# Reading a nanobody interface with DksA

A glutamate on a short helix is the landmark of this site on DksA, an RNA polymerase-binding transcription factor from Planctomycetales. The binder is a nanobody, numbered sequentially along its chain. Every structure and binding outcome here is computed, and none is measured.

Target sequence: MPDKQFIATMKQVLLELECELTERLSHDIDAERPGIDSAVGRLSFIDAYQQHEMDLNTRRRSAAQLASVHGALARIEKGNYGICERCGQEIDPERLEYLPETPFCTDCNT

Starting nanobody: QVQLVESGGGLVQAGGSLRLSCTASGRTSLILSVAWFRQAPGKEREFLATVGWILGRTYYMDSVKGRFTISRDKGKNTVYLQMDSLKPEDTAVYYCTAISRVTHEFAYWGQGTQVTVSS

The two are predicted to dock like this:
């Protein structure tokens, strides 16, 4: 069983992550798609398009992380946080410090 | 938002010691780890050492291993860099920085503190 104080610390981390990720996803990072009538040249259009693609990937990663954070908070409520959902073994505390939202130990996360 | 403030820099003779401090404030639960970098004039920033925010695992570059010690006082949200056996080559601006749990990148930077080692 992971230490009770460690779980309380991880809950605080997860709640802060939830708050931050929710705020990041509420910003409109898709506000404008670059176009010819934006008074930018062809090189400027390519640069703006590449930035837009990077923003979409960041948004997808944040949404996936938030879903995992919600799952981890639910596991804390149920009393099974820190137990790998695939193999049932305890997840290494250093892995939980790095990825508090993970449901899997290193061996099962492939 | 996390803010980092360094202190403890100054002038010291070669062979001497200094302890730098880095105090974090704001949403410090978003910190994954704290690291120290330095930048000498005309050179690139150089990573020195890091410490994990919760479990306190440390990591050192070979260039400073044995001379520098990174440590953490979690109760004060403060990370220290104890620098011993200082050399003129250690003269630089020293920065603390923190890796964000959200981005896993060095997202928060202090203002820097000057360390000058005279021969």
């Amino acid at each position: 069983m992971p230490d009770k104080q460690f779980i309380a610390t991880m809950k605080q981390v997860l709640l802060e992550l939830e708050c931050e990720l929710t705020e990041r996803l509420s910003h409109d990072i898709d506000a404008e798609r670059p176009g010819i009538d934006s008074a930018v040249g062809r090189l400027s259009f390519i640069d703006a398009y590449q930035q837009h693609e990077m923003d979409l990937n960041t948004r997808r990663r944040s949404a996936a992380q938030l879903a995992s954070v919600h799952g981890a908070l639910a596991r804390i409520e149920k009393g099974n946080y820190g137990i790998c959902e695939r193999c049932g073994q305890e997840i290494d505390p250093e892995r939980l410090e790095y990825l508090p939202e993970t449901p899997f130990c290193t061996d099962c996360n492939t | 938002q996390v803010q980092l403030v360094e202190s403890g820099g100054g002038l010291v003779q070669a062979g001497g010691s200094l302890r730098l401090s880095c105090t974090a404030s704001g949403r410090t639960s978003l910190i994954l780890s704290v690291a120290w970098f330095r930048q000498a004039p005309g050179k690139e920033r150089e990573f020195l050492a890091t410490v994990g925010w919760i479990l306190g695992r440390t990591y050192y570059m070979d260039s400073v291993k044995g001379r520098f010690t990174i440590s953490r006082d979690k109760g004060k949200n403060t990370v220290y860099l104890q620098m011993d056996s200082l050399k003129p080559e250690d003269t630089a601006v020293y920065y603390c920085t923190a890796i964000s749990r959200v981005t896993h990148e060095f997202a928060y930077w202090g203002q820097g503190t000057q360390v000058t080692v005279s021969s």

That glutamate is the target's Glu97, which hydrogen-bonds to the binder's CDR2 backbone at Trp53, Ile54 and Leu55. The binder's CDR1 lies across the target's acidic first helix near Glu16 and Glu20, while CDR3 reaches Val13 and Arg24 on the same helix. Each variant is built on the current lead, the best design so far, and compared with it.

## The first helix and the groove beside Glu97

Carrying L30F and H104L, the binder is predicted to attach with about equal firmness. In CDR1, Phe30 keeps the target's Glu16 and Glu20 but loses Leu17, which the binder's Arg101 picks up. In CDR3, Leu104 trades faint contact with the target's Tyr98 and Leu99 for Leu56. Neither replacement is kept.

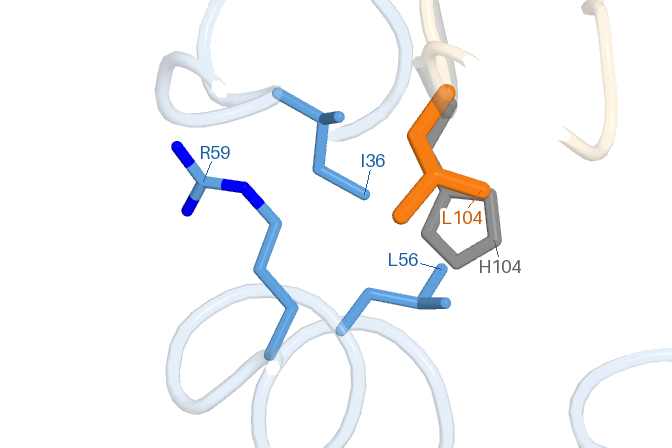
H104L near the target's Ile36, Leu56 and Arg59, with the old side chain gray, the new one orange and target residues blue. Throughout, dashed lines are the polar contacts of just the one model drawn; the discussion ignores those that don't recur across predictions.

Relative to the current lead, R27K with I54F makes a far poorer predicted binder. Arg27 normally forms salt bridges with the target's Glu16 and Glu20, and Ile54 rests against Thr9, Met10 and Glu97. The variant cannot be placed reliably, so either change could be responsible.

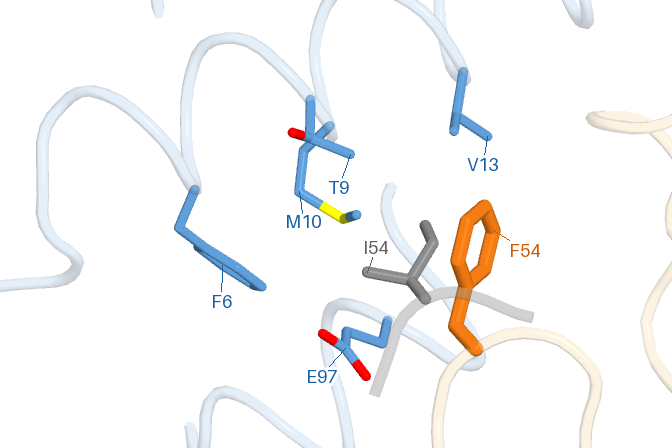
I54F beside the target's Phe6, Thr9, Met10, Val13 and Glu97.

R27K, L30Y, R101I and V102L, applied together, yield a much looser binder in the prediction, with no dependable docking position. These replacements alter both loops touching the target's first helix. Lys27 recurs from the previous variant, and lysine offers fewer hydrogen-bond donors than arginine, but its effect is not isolated.

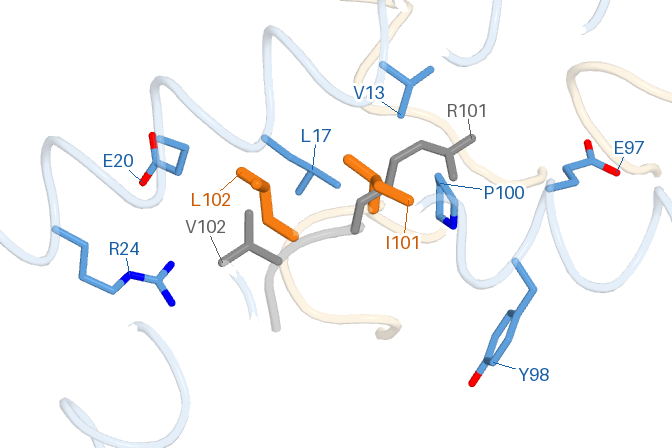
R101I and V102L near the target's Val13, Glu20, Arg24 and Glu97.

For I54Y alone, the model gives impaired binding and no trustworthy complex. Ile54 fits between the target's Thr9, Met10 and Glu97 while its backbone bonds to that glutamate. An aromatic ring may be too bulky for this groove, which would also fit the earlier result with Phe54.

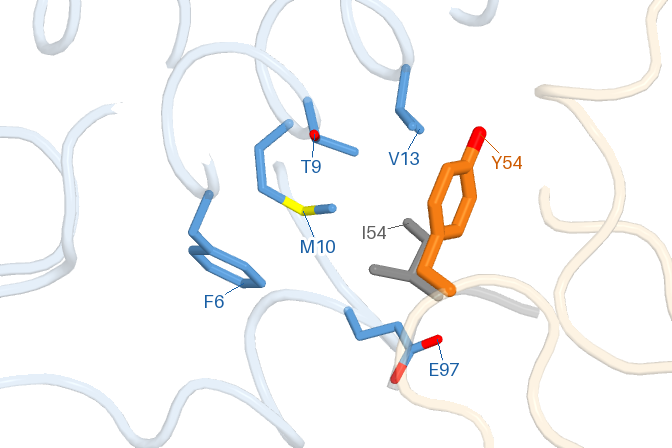
I54Y beside the target's Phe6, Thr9, Met10, Val13 and Glu97.

Looking at L30I with L55V, the predicted verdict is unfavorable. Leu30 ordinarily covers the target's Glu16, Leu17 and Glu20, and Leu55 spans Phe6, Pro93, Glu94 and Glu97. Both new side chains branch close to the backbone and may fit less well, though the placement is too uncertain to tell.

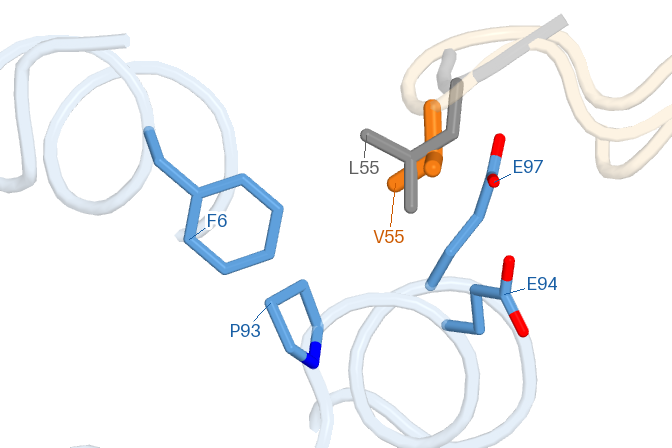
L55V near the target's Phe6, Pro93, Glu94 and Glu97.

R27F with T103W is predicted to render the binder less potent. Phenylalanine cannot reproduce Arg27's salt bridges, and tryptophan adds bulk where Thr103 only grazes the target's Arg24. Lost charge pairing is a plausible cause, but no reliable complex emerges. The starting design remains the current lead.

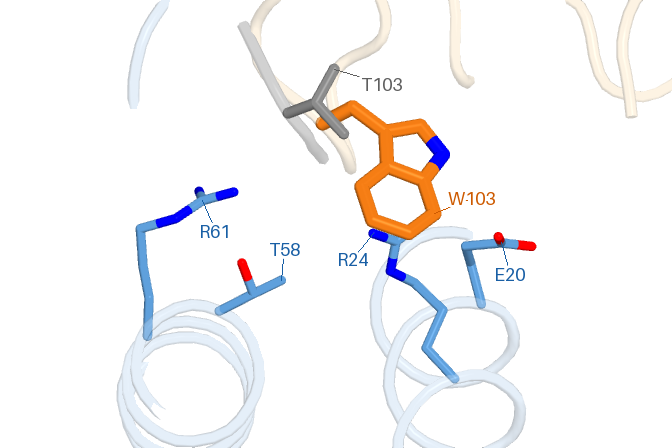
T103W, overlaid on the earlier pose, near the target's Glu20, Arg24, Thr58 and Arg61.

## The rim of the site and the Glu97 carboxylate

Carrying S29R and H104M, the binder is expected to attach more firmly. Ser29 touches only the target's Glu16, whereas Arg29 also reaches Gln12 and brings positive charge to an acidic surface. The binder shifts, with its Met104 meeting the target's Arg33 and Tyr49 and its Glu105 meeting Pro34. Both replacements enter the current lead, their contributions as yet unseparated.

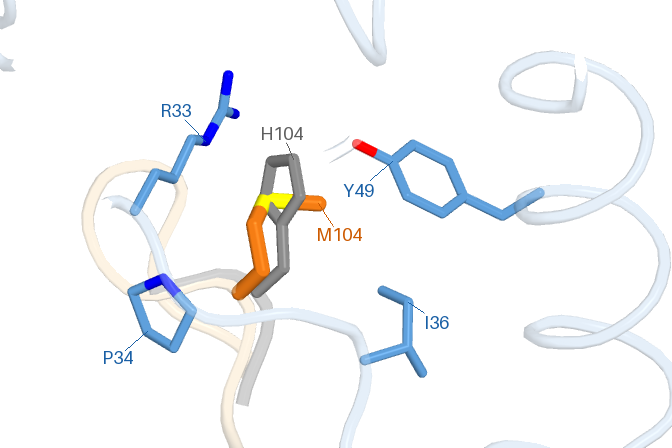
H104M near the target's Arg33, Pro34, Ile36 and Tyr49, with the old binder overlaid on the new pose.

Relative to the current lead, G52S makes a better predicted binder. Gly52 only skims the target's Phe45 and Glu97, but Ser52 hydrogen-bonds to Glu97. A small hydroxyl probably suits this spot because it can join the neighboring backbone in holding the glutamate without crowding it. Ser52 is carried forward.

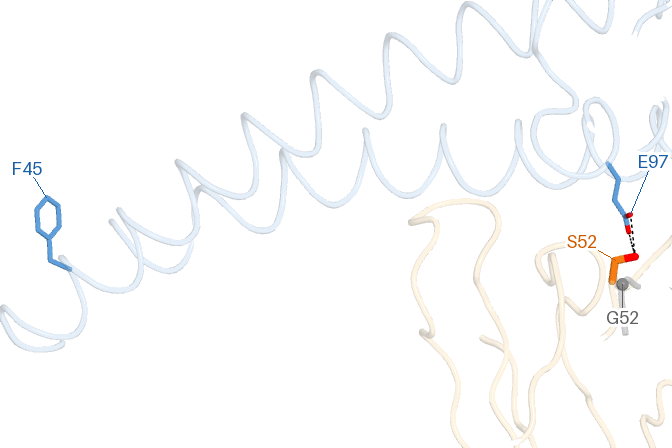
G52S beside the target's Phe45 and Glu97.

R27Y, L30Y, I54T and L55P together yield a far looser modelled binder, with no credible placement. Tyr27 gives up salt bridges that now extend to the target's Glu23, and Thr54 offers the groove less hydrophobic surface. Pro55 lacks the backbone NH needed to donate a hydrogen bond to the target's Glu97. Any of these could contribute.

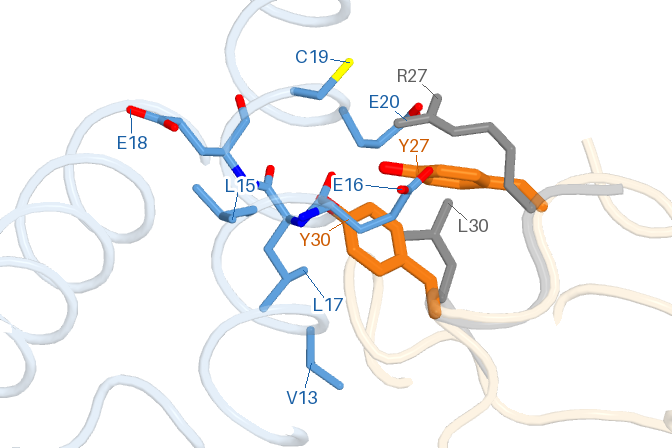
R27Y and L30Y, overlaid on the earlier pose, near the target's Glu16, Leu17, Cys19 and Glu20.

## Around Tyr98 and the neighboring helices

For L30I, L32F, Y59Q and R101G, the model gives severely impaired binding. Ile30 keeps leucine's partners, Phe32 adds the target's Val13 and Pro100, and position 59 still makes no steady contact. Gly101 bonds through its backbone to the target's Gln65 but gives up arginine's contacts with Val13 and Glu97, and the binder's Leu55 loses Phe6. Removing the side chain at 101 may leave a gap or loosen CDR3.

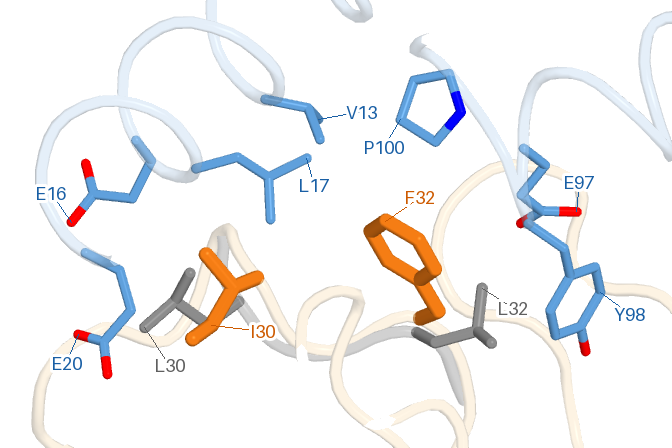
L32F and L30I near the target's Val13, Leu17, Glu20, Tyr98 and Pro100.

Looking at M104H, the predicted verdict is neutral. In the current lead Met104 now lies against the target's Tyr98, and the restored histidine does the same. This suggests that the earlier gain owes more to Arg29 than to methionine. Met104 stays.

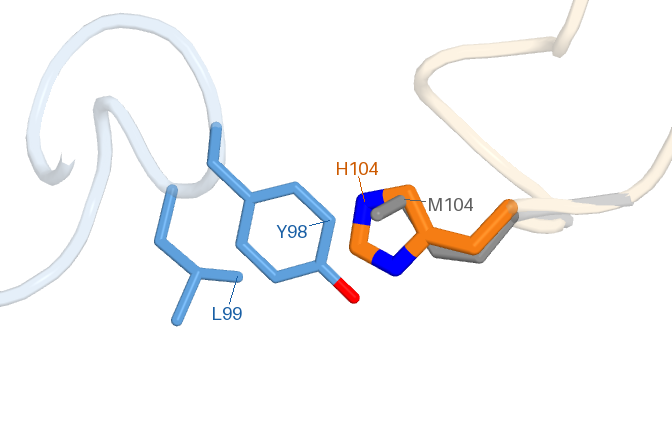
M104H beside the target's Tyr98 and Leu99.

L32F with M104H renders the binder neither more nor less potent in the prediction. Like leucine, Phe32 contacts the target's Glu97 and Tyr98. His104 adds a hydrogen bond to the Tyr98 backbone, and the binder's Arg101 backbone reaches the target's Gln65. The extra bonds bring no clear benefit, and the pair is not kept.

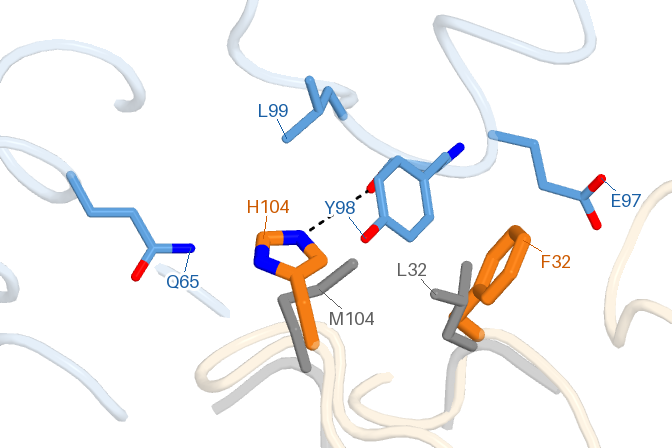
M104H and L32F near the target's Gln65, Glu97, Tyr98 and Leu99.

Carrying R27K, L30F, L32I and V102A, the binder is predicted to attach far less firmly. Lys27 pairs only with the target's Glu20, where arginine also engages Glu16 and Glu23. Phe30 keeps leucine's contacts, but Ile32 loses Glu97, and Ala102 leaves Glu20 and scarcely reaches Arg24. The binder shifts, and a new salt bridge from its Arg29 to Glu16 apparently cannot compensate.

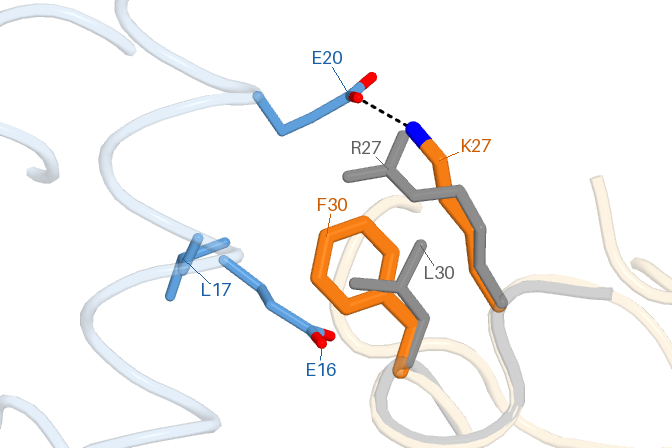
R27K and L30F near the target's Glu16, Leu17 and Glu20, with the old binder overlaid on the new pose.

Relative to the current lead, L55I, Y59R, R101A and M104F make a much poorer predicted binder that cannot be positioned with confidence. Ile55 reshapes the side chain facing the target's Phe6 and Pro93, and Ala101 removes most of the one touching Val13. Both echo earlier setbacks at these positions, but neither is isolated.

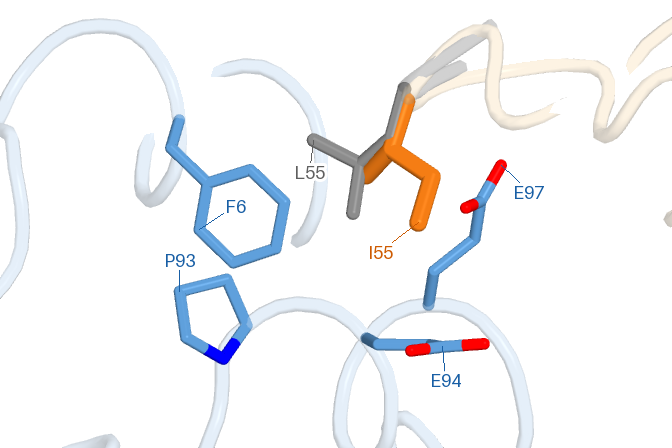
L55I, overlaid on the earlier pose, near the target's Phe6, Pro93, Glu94 and Glu97.

L32F, R101L, M104H and F106Y together yield a tighter predicted binder. Leu101 trades arginine's contacts with the target's Val13 and Glu97 for a hydrophobic seat against Tyr98 and Pro100, and its backbone bonds to Gln65. Phe32 and His104 repeat their earlier contacts. The binder's Arg29 gains a salt bridge to Glu16 and its Arg27 reaches Cys19, while its Val102 leaves Glu20.

Since L32F with M104H is neutral and Tyr106 makes no steady contact, Leu101 is the likeliest contributor, although no variant isolates it. All four replacements enter the current lead.

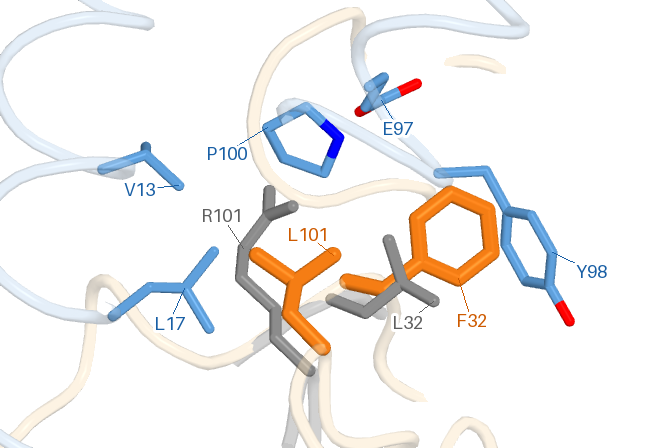
R101L and L32F near the target's Val13, Leu17, Glu97, Tyr98 and Pro100.

## Along the Glu94–Tyr98 helix

For R57N with H104W, the model gives greatly impaired binding. Asn57 hydrogen-bonds to the target's Glu94, which Arg57 touches, but carries no positive charge. Trp104 loses histidine's bond to the Tyr98 backbone and spreads onto the target's Arg33, Ile36 and Leu56. The binder shifts, and its Arg29 loses the Glu16 salt bridge. The large ring may pull the binder away from a better fit.

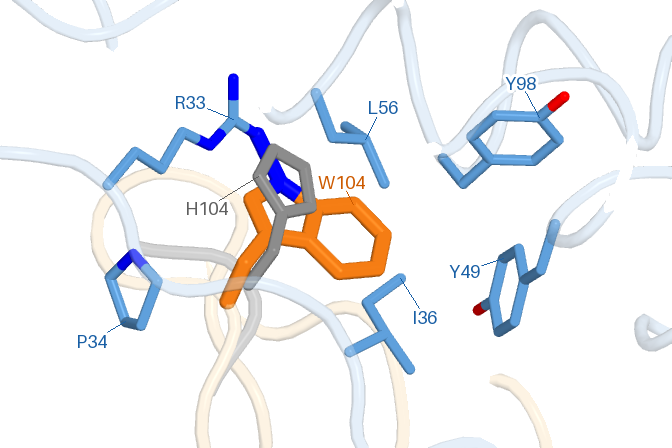
H104W near the target's Arg33, Ile36, Leu56 and Tyr98, with the old binder overlaid on the new pose.

Looking at W53Y, the predicted verdict is neutral. Both residues bond to the target's Glu97 through their backbone, which probably explains why exchanging the rings matters little. Trp53 stays.

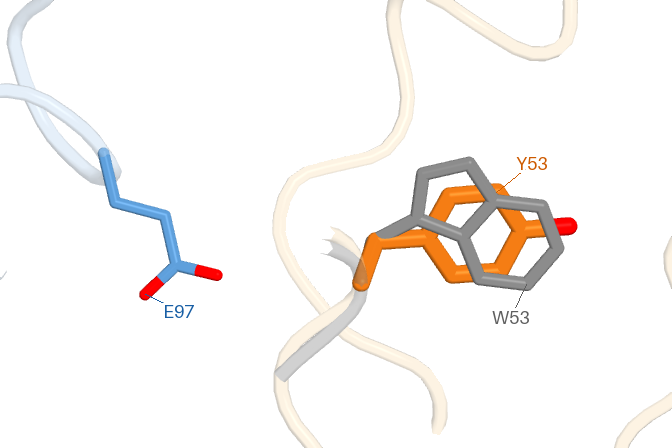
W53Y beside the target's Glu97.

R29P, F32L, S52G and L101Y render the binder far less potent in the prediction. Pro29 loses the target's Gln12 and the Glu16 salt bridge, Leu32 touches only Tyr98, and Gly52 gives up the hydrogen bond to Glu97. Tyr101 gains the target's Val13, Leu17 and the Glu97 backbone but leaves Tyr98. Undoing Ser52 and removing Arg29 plausibly outweigh those additions.

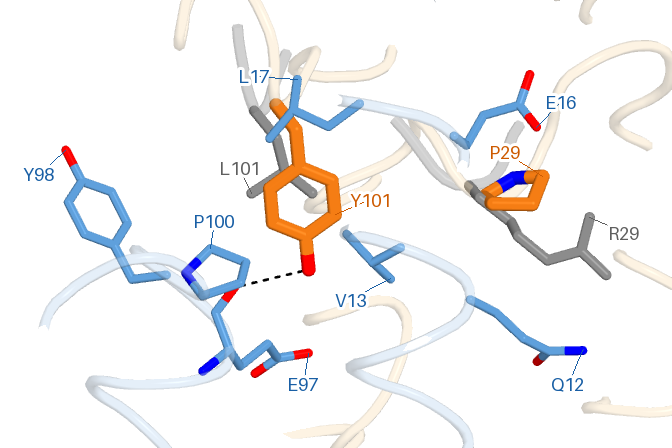
L101Y and R29P near the target's Gln12, Val13, Glu16, Leu17 and Pro100.

Carrying R29E, L30I, F32Y and S52I, the binder is expected to attach much less firmly, and its placement is unresolved. Glu29 would face the like charge of the target's Glu16, and Ile52 would put a bulkier, nonpolar group beside Glu97. Both are plausible liabilities, and the current lead stands.

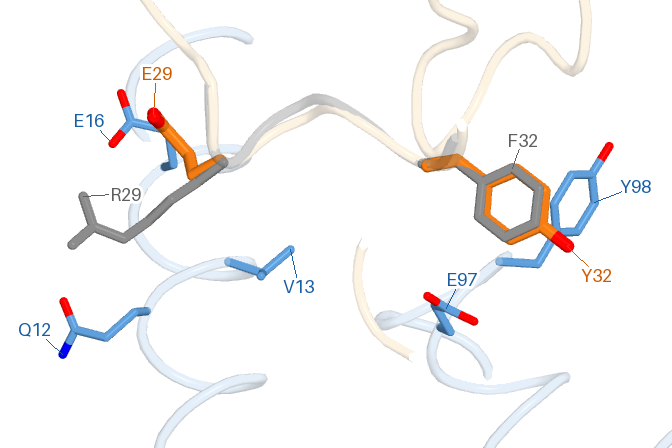
F32Y and R29E, overlaid on the earlier pose, near the target's Gln12, Glu16, Glu97 and Tyr98.

## The whole interface

The best design overall carries S29R, L32F, G52S, R101L and F106Y, with His104 restored. It is predicted to bind far better than the starting nanobody, and its interface is modelled with confidence.

Final nanobody: QVQLVESGGGLVQAGGSLRLSCTASGRTRLIFSVAWFRQAPGKEREFLATVSWILGRTYYMDSVKGRFTISRDKGKNTVYLQMDSLKPEDTAVYYCTAISLVTHEYAYWGQGTQVTVSS

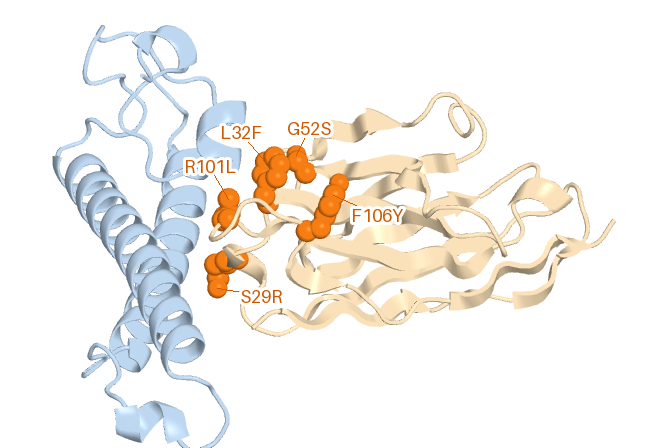
The final complex, with the target pale blue, the binder pale orange and side chains that differ from the start as orange spheres.

The predictions favor a binder that surrounds the target's Glu97 with hydrogen bonds, from a small hydroxyl at position 52 and the backbone of positions 53 to 55. Ile54 and Leu55 supply aliphatic contacts near the target's Phe6, Thr9 and Pro93. Along the acidic first helix, they favor arginines at binder positions 27 and 29, facing Glu16, Glu20 and Glu23, with Leu30 covering Leu17. The target's Tyr98 and Pro100 appear to suit leucine at 101, supported at Tyr98 by leucine or phenylalanine at 32 and a moderately sized residue at 104.

The clearest thing to avoid is an aromatic ring at 54. Variants that replace Arg27, Arg29 or Leu55, strip position 101 to glycine or alanine, or put tryptophan at 104 also fare poorly in the predictions, though always alongside other replacements.